# Mutating a minibinder against a DUF4240 domain-containing protein

The surface this binder covered was part helix and part loop. A helical stretch of the target offered aliphatic and aromatic side chains flanked by charges, and beside it ran a loop rich in acidic residues. The target was a DUF4240 domain-containing protein from Muricauda sp. SCSIO 64092, and the binder was a 67-residue minibinder that lay against it with two helices.

Target sequence: MEQENNKDFVHYAEMDETTFWKLIDESRTYSSEINDWFDRLGDLLRKLSPKQIVGFRLTMDRLRSGLKYSIISYLDFDGLPEDQRPSGYAIECFIISMGRERYYSIKDRVSEFFNPSNDTWALESVYRYEKFDQSSEIFQEKTGENPDKYIEAYHRLEELEQNKEQDNDQEMEQ

Starting binder: SKREETMAILEKLERIKARLEAKIAETEDGKKKENLIAQLNYVLGLLVEFEEQYAKLEAEEEAEAAA

Folding the sequences together gives this model.
């Protein structure tokens, strides 16, 4: 494992979004059992290198973040009892699992998609999507390590590069 | 302003947090309470994120005012 031995040389990057969505689509099965779907995504992730798995997680995290404002509006929607809602994380995973086209069509209108007066059974299915992304477990199987430290290092390196560019710009403007 | 927008989000998340905490306190142990706790944990994560965003914007405004 030649890359990523030093935080100054961390070369982790987001997975290309088209590649990410291809993996999501390839994981989808026609089985009525949702665990078969999550297991298939896990099998696809096991074929990736540890670096690619971190890249998947980084893209997943960014796509989840793209839903946060709409999910905040859903959480604040006064007409829904709190005990009839899945968690925001489960909703994020569920929306991403539907693929690229559905993700971008829904991302700004989450509350229109989730209505607790609808089939309660469907809402219970959404709760299961907290288990959709097995990337951390698979990374640990392959490396013996928790991927969170590499994700944190990636974000810290990005902040340091941003601050360095900002400091140079300020010095030039003096 | 982005700082004002971020503060409005923080105030909204604090109200949602308070409602969830109140509901958790009156809910018996079981699946219903576990779901409420999962919702609260998500909101707590957002609060951390937007509190950090607010602090960053505040620092930028202080730097601009000092220049």
């Amino acid at each position: 494992m030649e890359q990523e031995n030093n935080k100054d040389f961390v070369h982790y990057a987001e997975m290309d979004e088209t590649t990410f969505w291809k993996l999501i689509d390839e994981s989808r099965t026609y089985s009525s059992e949702i665990n078969d779907w999550f297991d298939r995504l896990g099998d696809l992730l096991r074929k990736l290198s540890p670096k690619q798995i971190v890249g998947f997680r980084l893209t997943m995290d960014r796509l989840r973040s793209g839903l946060k404002y709409s999910i905040i509006s859903y959480l604040d929607f006064d007409g829904l009892p709190e005990d009839q809602r899945p968690s925001g994380y489960a909703i994020e995973c569920f929306i991403i699992s539907m693929g690229r086209e559905r993700y971008y069509s829904i991302k700004d209108r989450v509350s229109e998609f989730f209505n607790p007066s609808n089939d309660t059974w469907a809402l219970e299915s959404v709760y299961r999507y907290e288990k959709f992304d097995q990337s951390s477990e698979i990374f640990q199987e392959k490396t013996g390590e928790n991927p969170d430290k590499y994700i944190e290092a990636y974000h810290r390196l990005e902040e340091l590069e941003q601050n360095k560019e900002q400091d140079n710009d300020q010095e030039m403007e003096q | 302003s982005k700082r004002e927008e971020t503060m409005a989000i923080l105030e909204k998340l604090e109200r949602i947090k308070a409602r969830l905490e109140a509901k958790i306190a009156e809910t018996e142990d079981g699946k219903k309470k576990e779901n409420l706790i999962a919702q609260l944990n998500y909101v707590l994560g957002l609060l951390v994120e937007f509190e950090e965003q607010y602090a960053k914007l505040e620092a930028e405004e202080e730097a601009e005012a000092a220049a």

All structures and binding effects described here were computed, and however reasonable they look, none was measured. Each mutant was built from and compared with the current lead, initially the starting binder.

## L46I

Leu46, on the binder's second helix, rested against the target's Ile72. Changing it to isoleucine gave a predicted loss. The new residue touched both Ile72 and Lys68, while the binder's Lys12 lost its salt bridge to target Asp76. Isoleucine branches close to the backbone, which may have made it an awkward fit here.

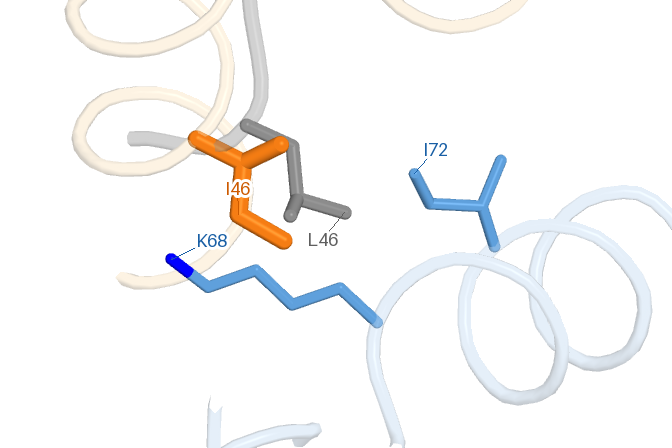
L46I beside target Lys68 and Ile72, with the old side chain in gray, the new one in orange and target residues in blue. The close-ups each come from a single predicted structure, whose polar contacts are dashed; only those that persist from model to model count as bonds in the text.

## L46A

The same leucine was next cut back to alanine, removing most of the side chain that met target Ile72. This was predicted to be tolerated, and the current lead stayed in place. Ala46 only grazed Ile72, but binder Ile9 now reached that residue and binder Glu49 hydrogen-bonded to target Ser65, perhaps compensating. The Lys12 salt bridge vanished here too, so its loss alone was unlikely to explain the isoleucine result.

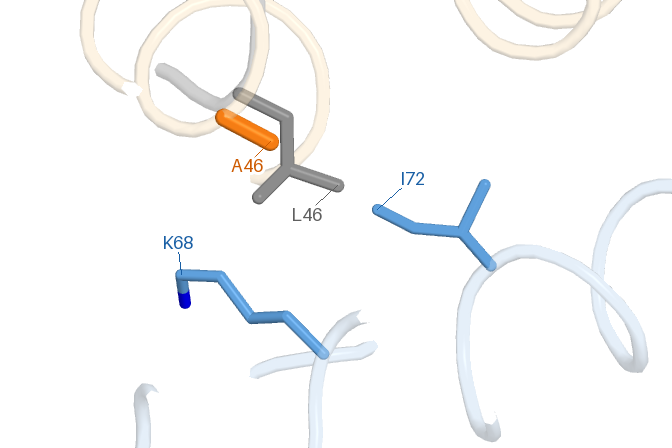
L46A with target Lys68 and Ile72.

## R19Y+Y42Q

Arg19, on the binder's first helix, formed salt bridges with target Asp76 and Glu82. Tyr42, on the second, lay against target Ile71, Leu75, Gly88, Tyr89 and Glu92, and hydrogen-bonded to Glu92. The double mutant scored far below the current lead and could not be placed reliably on the target. Losing either the positive charge or the ring at position 42 could have been responsible.

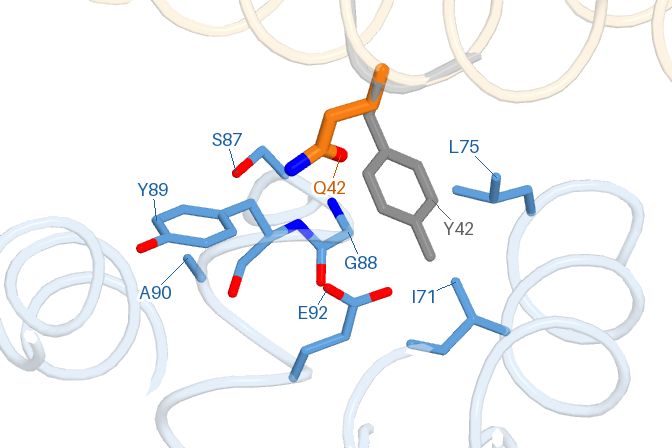
Y42Q, overlaid on the earlier pose, among target residues including Ile71, Leu75, Tyr89 and Glu92.

## I16K+Q39H

Binder Ile16 sat against target Leu75 and Asp76. Binder Gln39 hydrogen-bonded to the target's backbone at Glu82 and Arg85 and touched Ser87. With lysine and histidine in their places, the modelled interaction got weaker.

His39 kept those backbone bonds. Lys16 still contacted Leu75 and formed a salt bridge with Glu82, but it also came near the like charge of Arg85. Elsewhere, binder Leu46 lost contact with Ile72, and Glu49 gained a hydrogen bond to Ser65. The new salt bridge evidently did not offset the costs, which could not be assigned to either mutation.

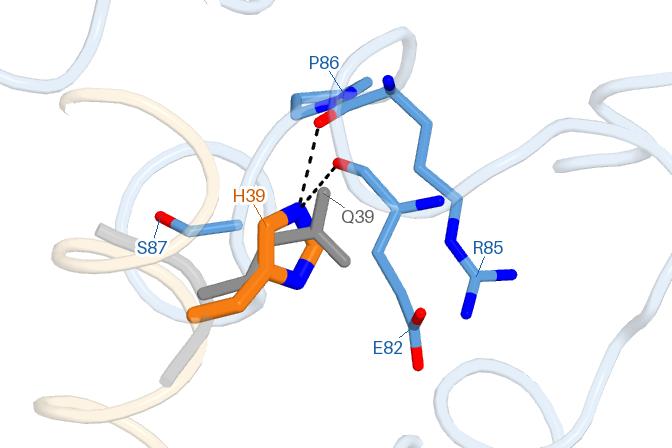
Q39H beside target Glu82, Arg85, Pro86 and Ser87.

## Y42H+E49D

This mutant replaced Tyr42, nestled between target Leu75, Tyr89 and their neighbours, and shortened Glu49, the salt-bridge partner of target Lys68. The pair was predicted to be severely damaging, and no dependable binding arrangement emerged. Histidine is smaller and more polar than tyrosine, and aspartate has less reach than glutamate, so either might have fallen short of its partners.

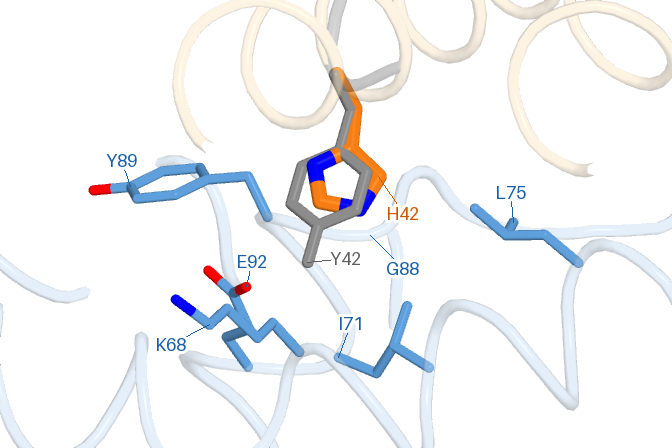
Y42H, overlaid on the earlier pose, with target Lys68, Ile71, Leu75, Gly88, Tyr89 and Glu92.

## K33L+N35P

Both positions lay early in the binder's second helix. Lys33 made no consistent contact with the target, whereas Asn35 hydrogen-bonded to the backbone of target Arg85 and touched Tyr127. Together the mutations gave a predicted gain, and this mutant became the current lead.

Neither new residue held a steady contact in this model. Instead, binder Arg19 settled against Asp76 and added hydrogen bonds to the backbone of Leu75 and Asp76. Binder Lys12 and Lys32 lost their salt bridges, and Gln39 lost its bond to the Glu82 backbone. Proline restricts the backbone and may have reseated the helices slightly, though its effect was never separated from the leucine's.

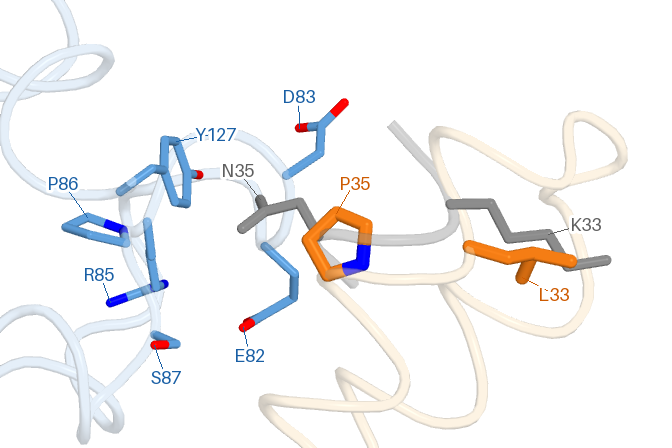
K33L+N35P near target Glu82, Asp83, Arg85, Pro86, Ser87 and Tyr127.

## F50V

Phe50, farther along the binder's second helix, covered target Lys68, Tyr69 and Ile72. Valine there brought a large predicted loss and left the binder's placement uncertain. A short branched side chain probably could not span the patch that the flat ring had covered.

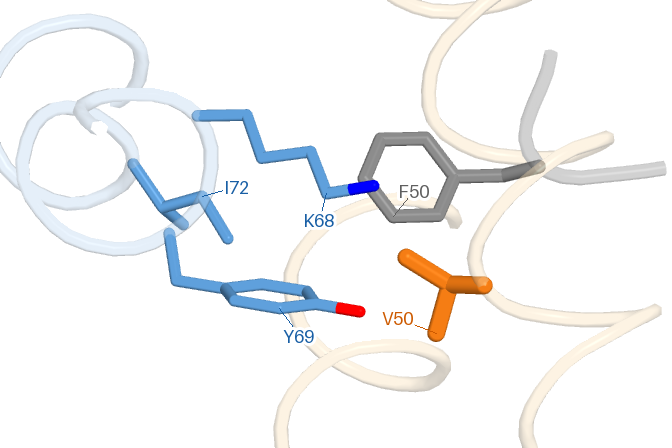
F50V with target Lys68, Tyr69 and Ile72.

## K12N

In the current lead, Lys12 on the first helix leaned on target Ile72 and Asp76 without forming a salt bridge. Asparagine was predicted to destabilize the complex greatly, and the model found no convincing pose. Lysine's long hydrocarbon stem may have mattered for packing, along with its general attraction to an acidic surface.

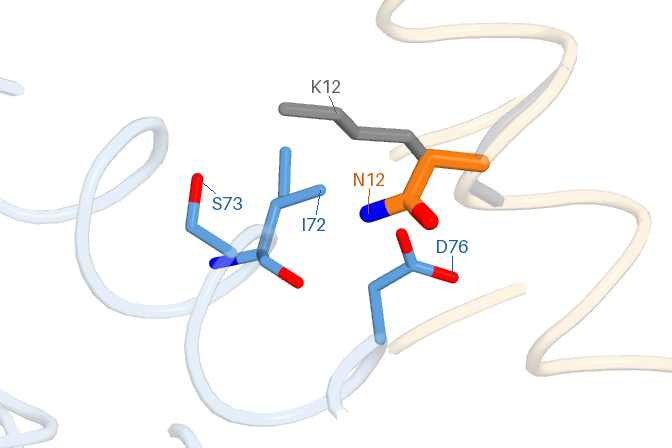
K12N, overlaid on the earlier pose, with target Ile72, Ser73 and Asp76.

## Q39I

Binder Gln39 now touched target Leu75 and Ser87 and hydrogen-bonded to the backbone of Pro86 and Gly88. The isoleucine mutant scored far below the current lead, with no trustworthy pose. An isoleucine side chain cannot form hydrogen bonds, so it would probably have left the loop's backbone without a partner.

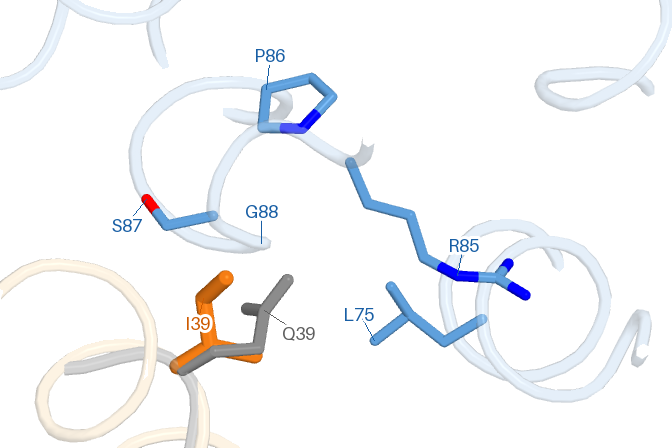
Q39I, overlaid on the earlier pose, with target Leu75 and the Arg85 to Gly88 stretch.

## Q39H

Histidine was then tried on its own in place of Gln39, which bonded to target Pro86 and Gly88. The modelled interaction got much weaker. His39 touched Arg85, Pro86 and Ser87 and bonded to their backbone, but it missed Gly88 and Leu75, and binder Arg19 stopped packing against Asp76. Hydrogen bonding alone was apparently insufficient, and glutamine's reach and flexibility seemed to suit this loop better than a rigid ring.

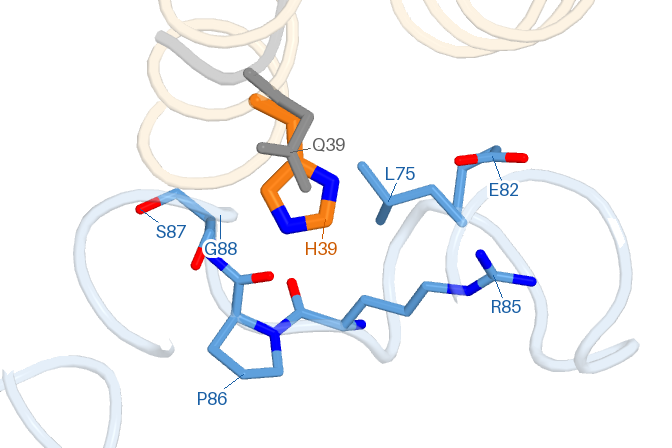
Q39H with target Leu75, Glu82 and the Arg85 to Gly88 stretch.

## L20V

Leu20, on the binder's first helix, pressed against target Glu82. Valine was predicted to be advantageous, and the mutant became the current lead, keeping K33L+N35P. Val20 only brushed Glu82. Withdrawing a hydrophobic group from a carboxylate may have helped, but no new contact accounted for the result.

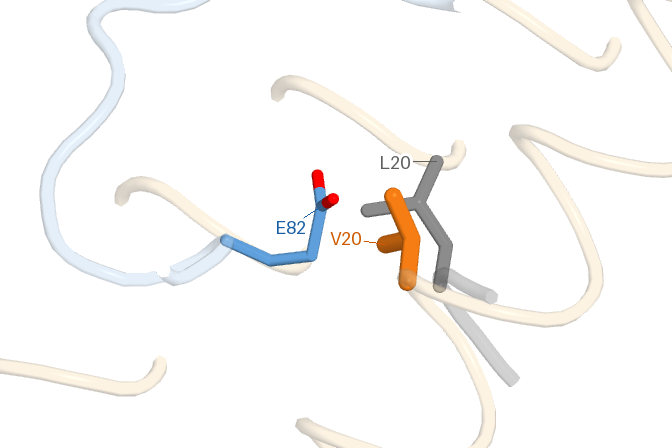
L20V beside target Glu82.

## I16V+Y42F

These mutations each removed very little: a methyl group from Ile16, which met target Leu75 and Asp76, and the hydroxyl from Tyr42, which bonded to target Glu92. The predicted loss was large, and the binder had no well-defined position. The missing hydrogen bond was a plausible cause, although thinner packing at position 16 could also have contributed.

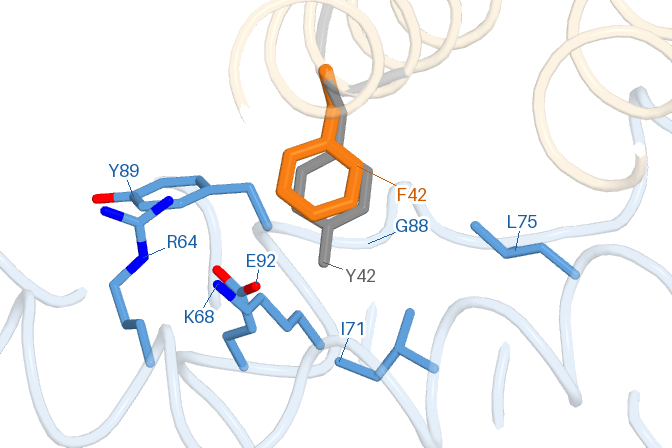
Y42F, overlaid on the earlier pose, among target residues including Ile71, Leu75, Tyr89 and Glu92.

## I9V+L46Q

Binder Ile9 touched target Tyr69, and binder Leu46 by now contacted both Lys68 and Ile72. This pair was predicted to destabilize the complex severely, leaving no reliable pose. Glutamine would have put a polar amide against the nonpolar Ile72, but this mutant alone could not exclude the valine as the cause.

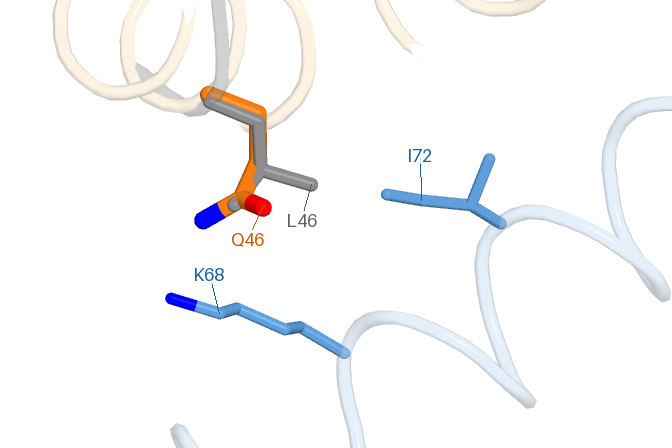
L46Q, overlaid on the earlier pose, with target Lys68 and Ile72.

## L46I

Isoleucine was tried again at position 46, where the current lead's leucine met target Lys68 and Ile72. This time the mutant scored far below. Ile46 touched only Lys68, binder Phe50 lost contact with Lys68, and binder Pro35 lost a contact it had by then acquired with Tyr127. Since alanine had been tolerated in the starting binder, ill-fitting branching seemed a likelier explanation than missing contact with Ile72.

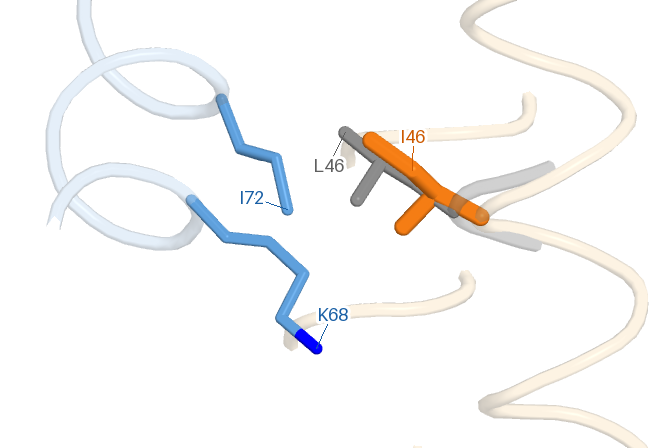
L46I with target Lys68 and Ile72.

## R19L

Binder Arg19 now formed salt bridges with target Asp78 and Glu82, lay against Asp76 and bonded to the backbone of Leu75 and Asp76, though it sat near the like charge of Arg85. Leucine was predicted to be highly damaging. It touched only target Phe77. One nonpolar contact apparently could not replace arginine's network in this acidic region, which also fitted the earlier R19Y+Y42Q result.

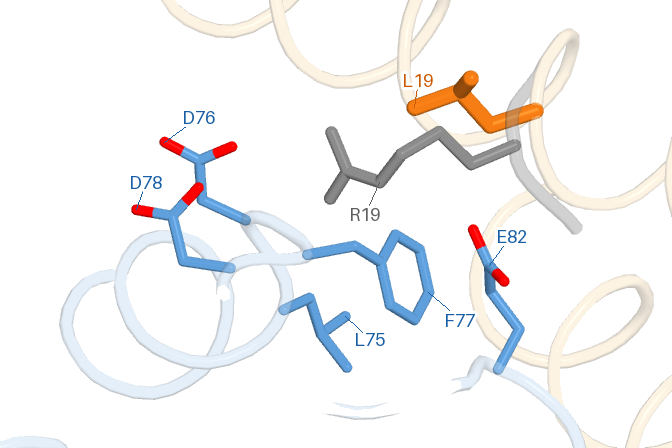
R19L with target Leu75, Asp76, Phe77, Asp78 and Glu82.

## E60Y

Glu60, near the end of the binder's second helix, had no lasting contact with the target. Tyrosine left predicted binding essentially unchanged and was not carried forward. It skimmed target Gln166 and Asp167, and binder Lys56 gained a salt bridge with Glu159. These contacts lay outside the main site and seemed to add little.

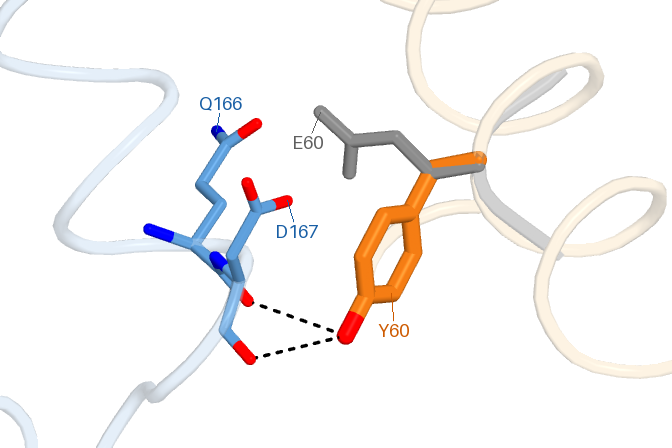
E60Y near target Gln166 and Asp167, with the old binder overlaid on the new pose.

## I9V

Ile9, the first-helix residue against target Tyr69, was shortened to valine on its own. The mutant scored about level with the current lead and did not replace it. Val9 still reached Tyr69, so the extra methyl appeared dispensable. This pointed to L46Q as the main source of the predicted loss in I9V+L46Q.

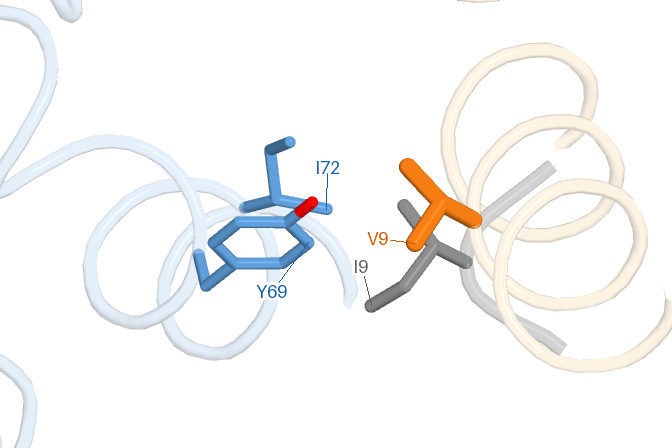
I9V with target Tyr69 and Ile72.

## The resulting design

The best design carried L20V+K33L+N35P. It scored far above the starting binder, and its interface was predicted with confidence.

Final binder: SKREETMAILEKLERIKARVEAKIAETEDGKKLEPLIAQLNYVLGLLVEFEEQYAKLEAEEEAEAAA

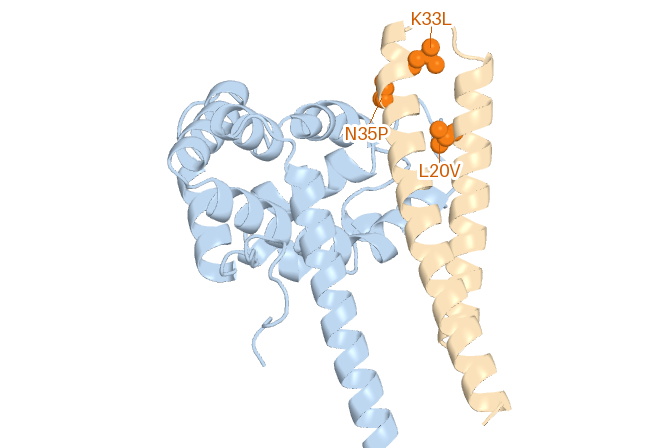
The final complex, with the target in pale blue, the binder in pale orange and side chains that differ from the start as orange spheres.

## What this target wants from a binder

On the target's helical patch, the predictions favored a broad ring at binder position 50, covering Lys68, Tyr69 and Ile72, and a long lysine at 12, against Ile72 and Asp76. Position 46 accepted leucine or, in the starting binder, alanine, while isoleucine and probably glutamine were best avoided. Position 9 accepted isoleucine or valine.

Along the target's loop, they favored arginine at 19 for the acidic side chains and nearby backbone, and glutamine at 39 for the backbone of Pro86 and Gly88. Leucine at 19 and isoleucine or histidine at 39 brought large predicted losses.

Binder Tyr42 made extensive contacts, and every mutant that replaced it scored far lower, although always with a second mutation present. Keeping it, along with Ile16 and Glu49, was the cautious reading. The predicted gains came from the margins of the interface: a smaller side chain at 20 beside target Glu82, and leucine at 33 together with proline at 35.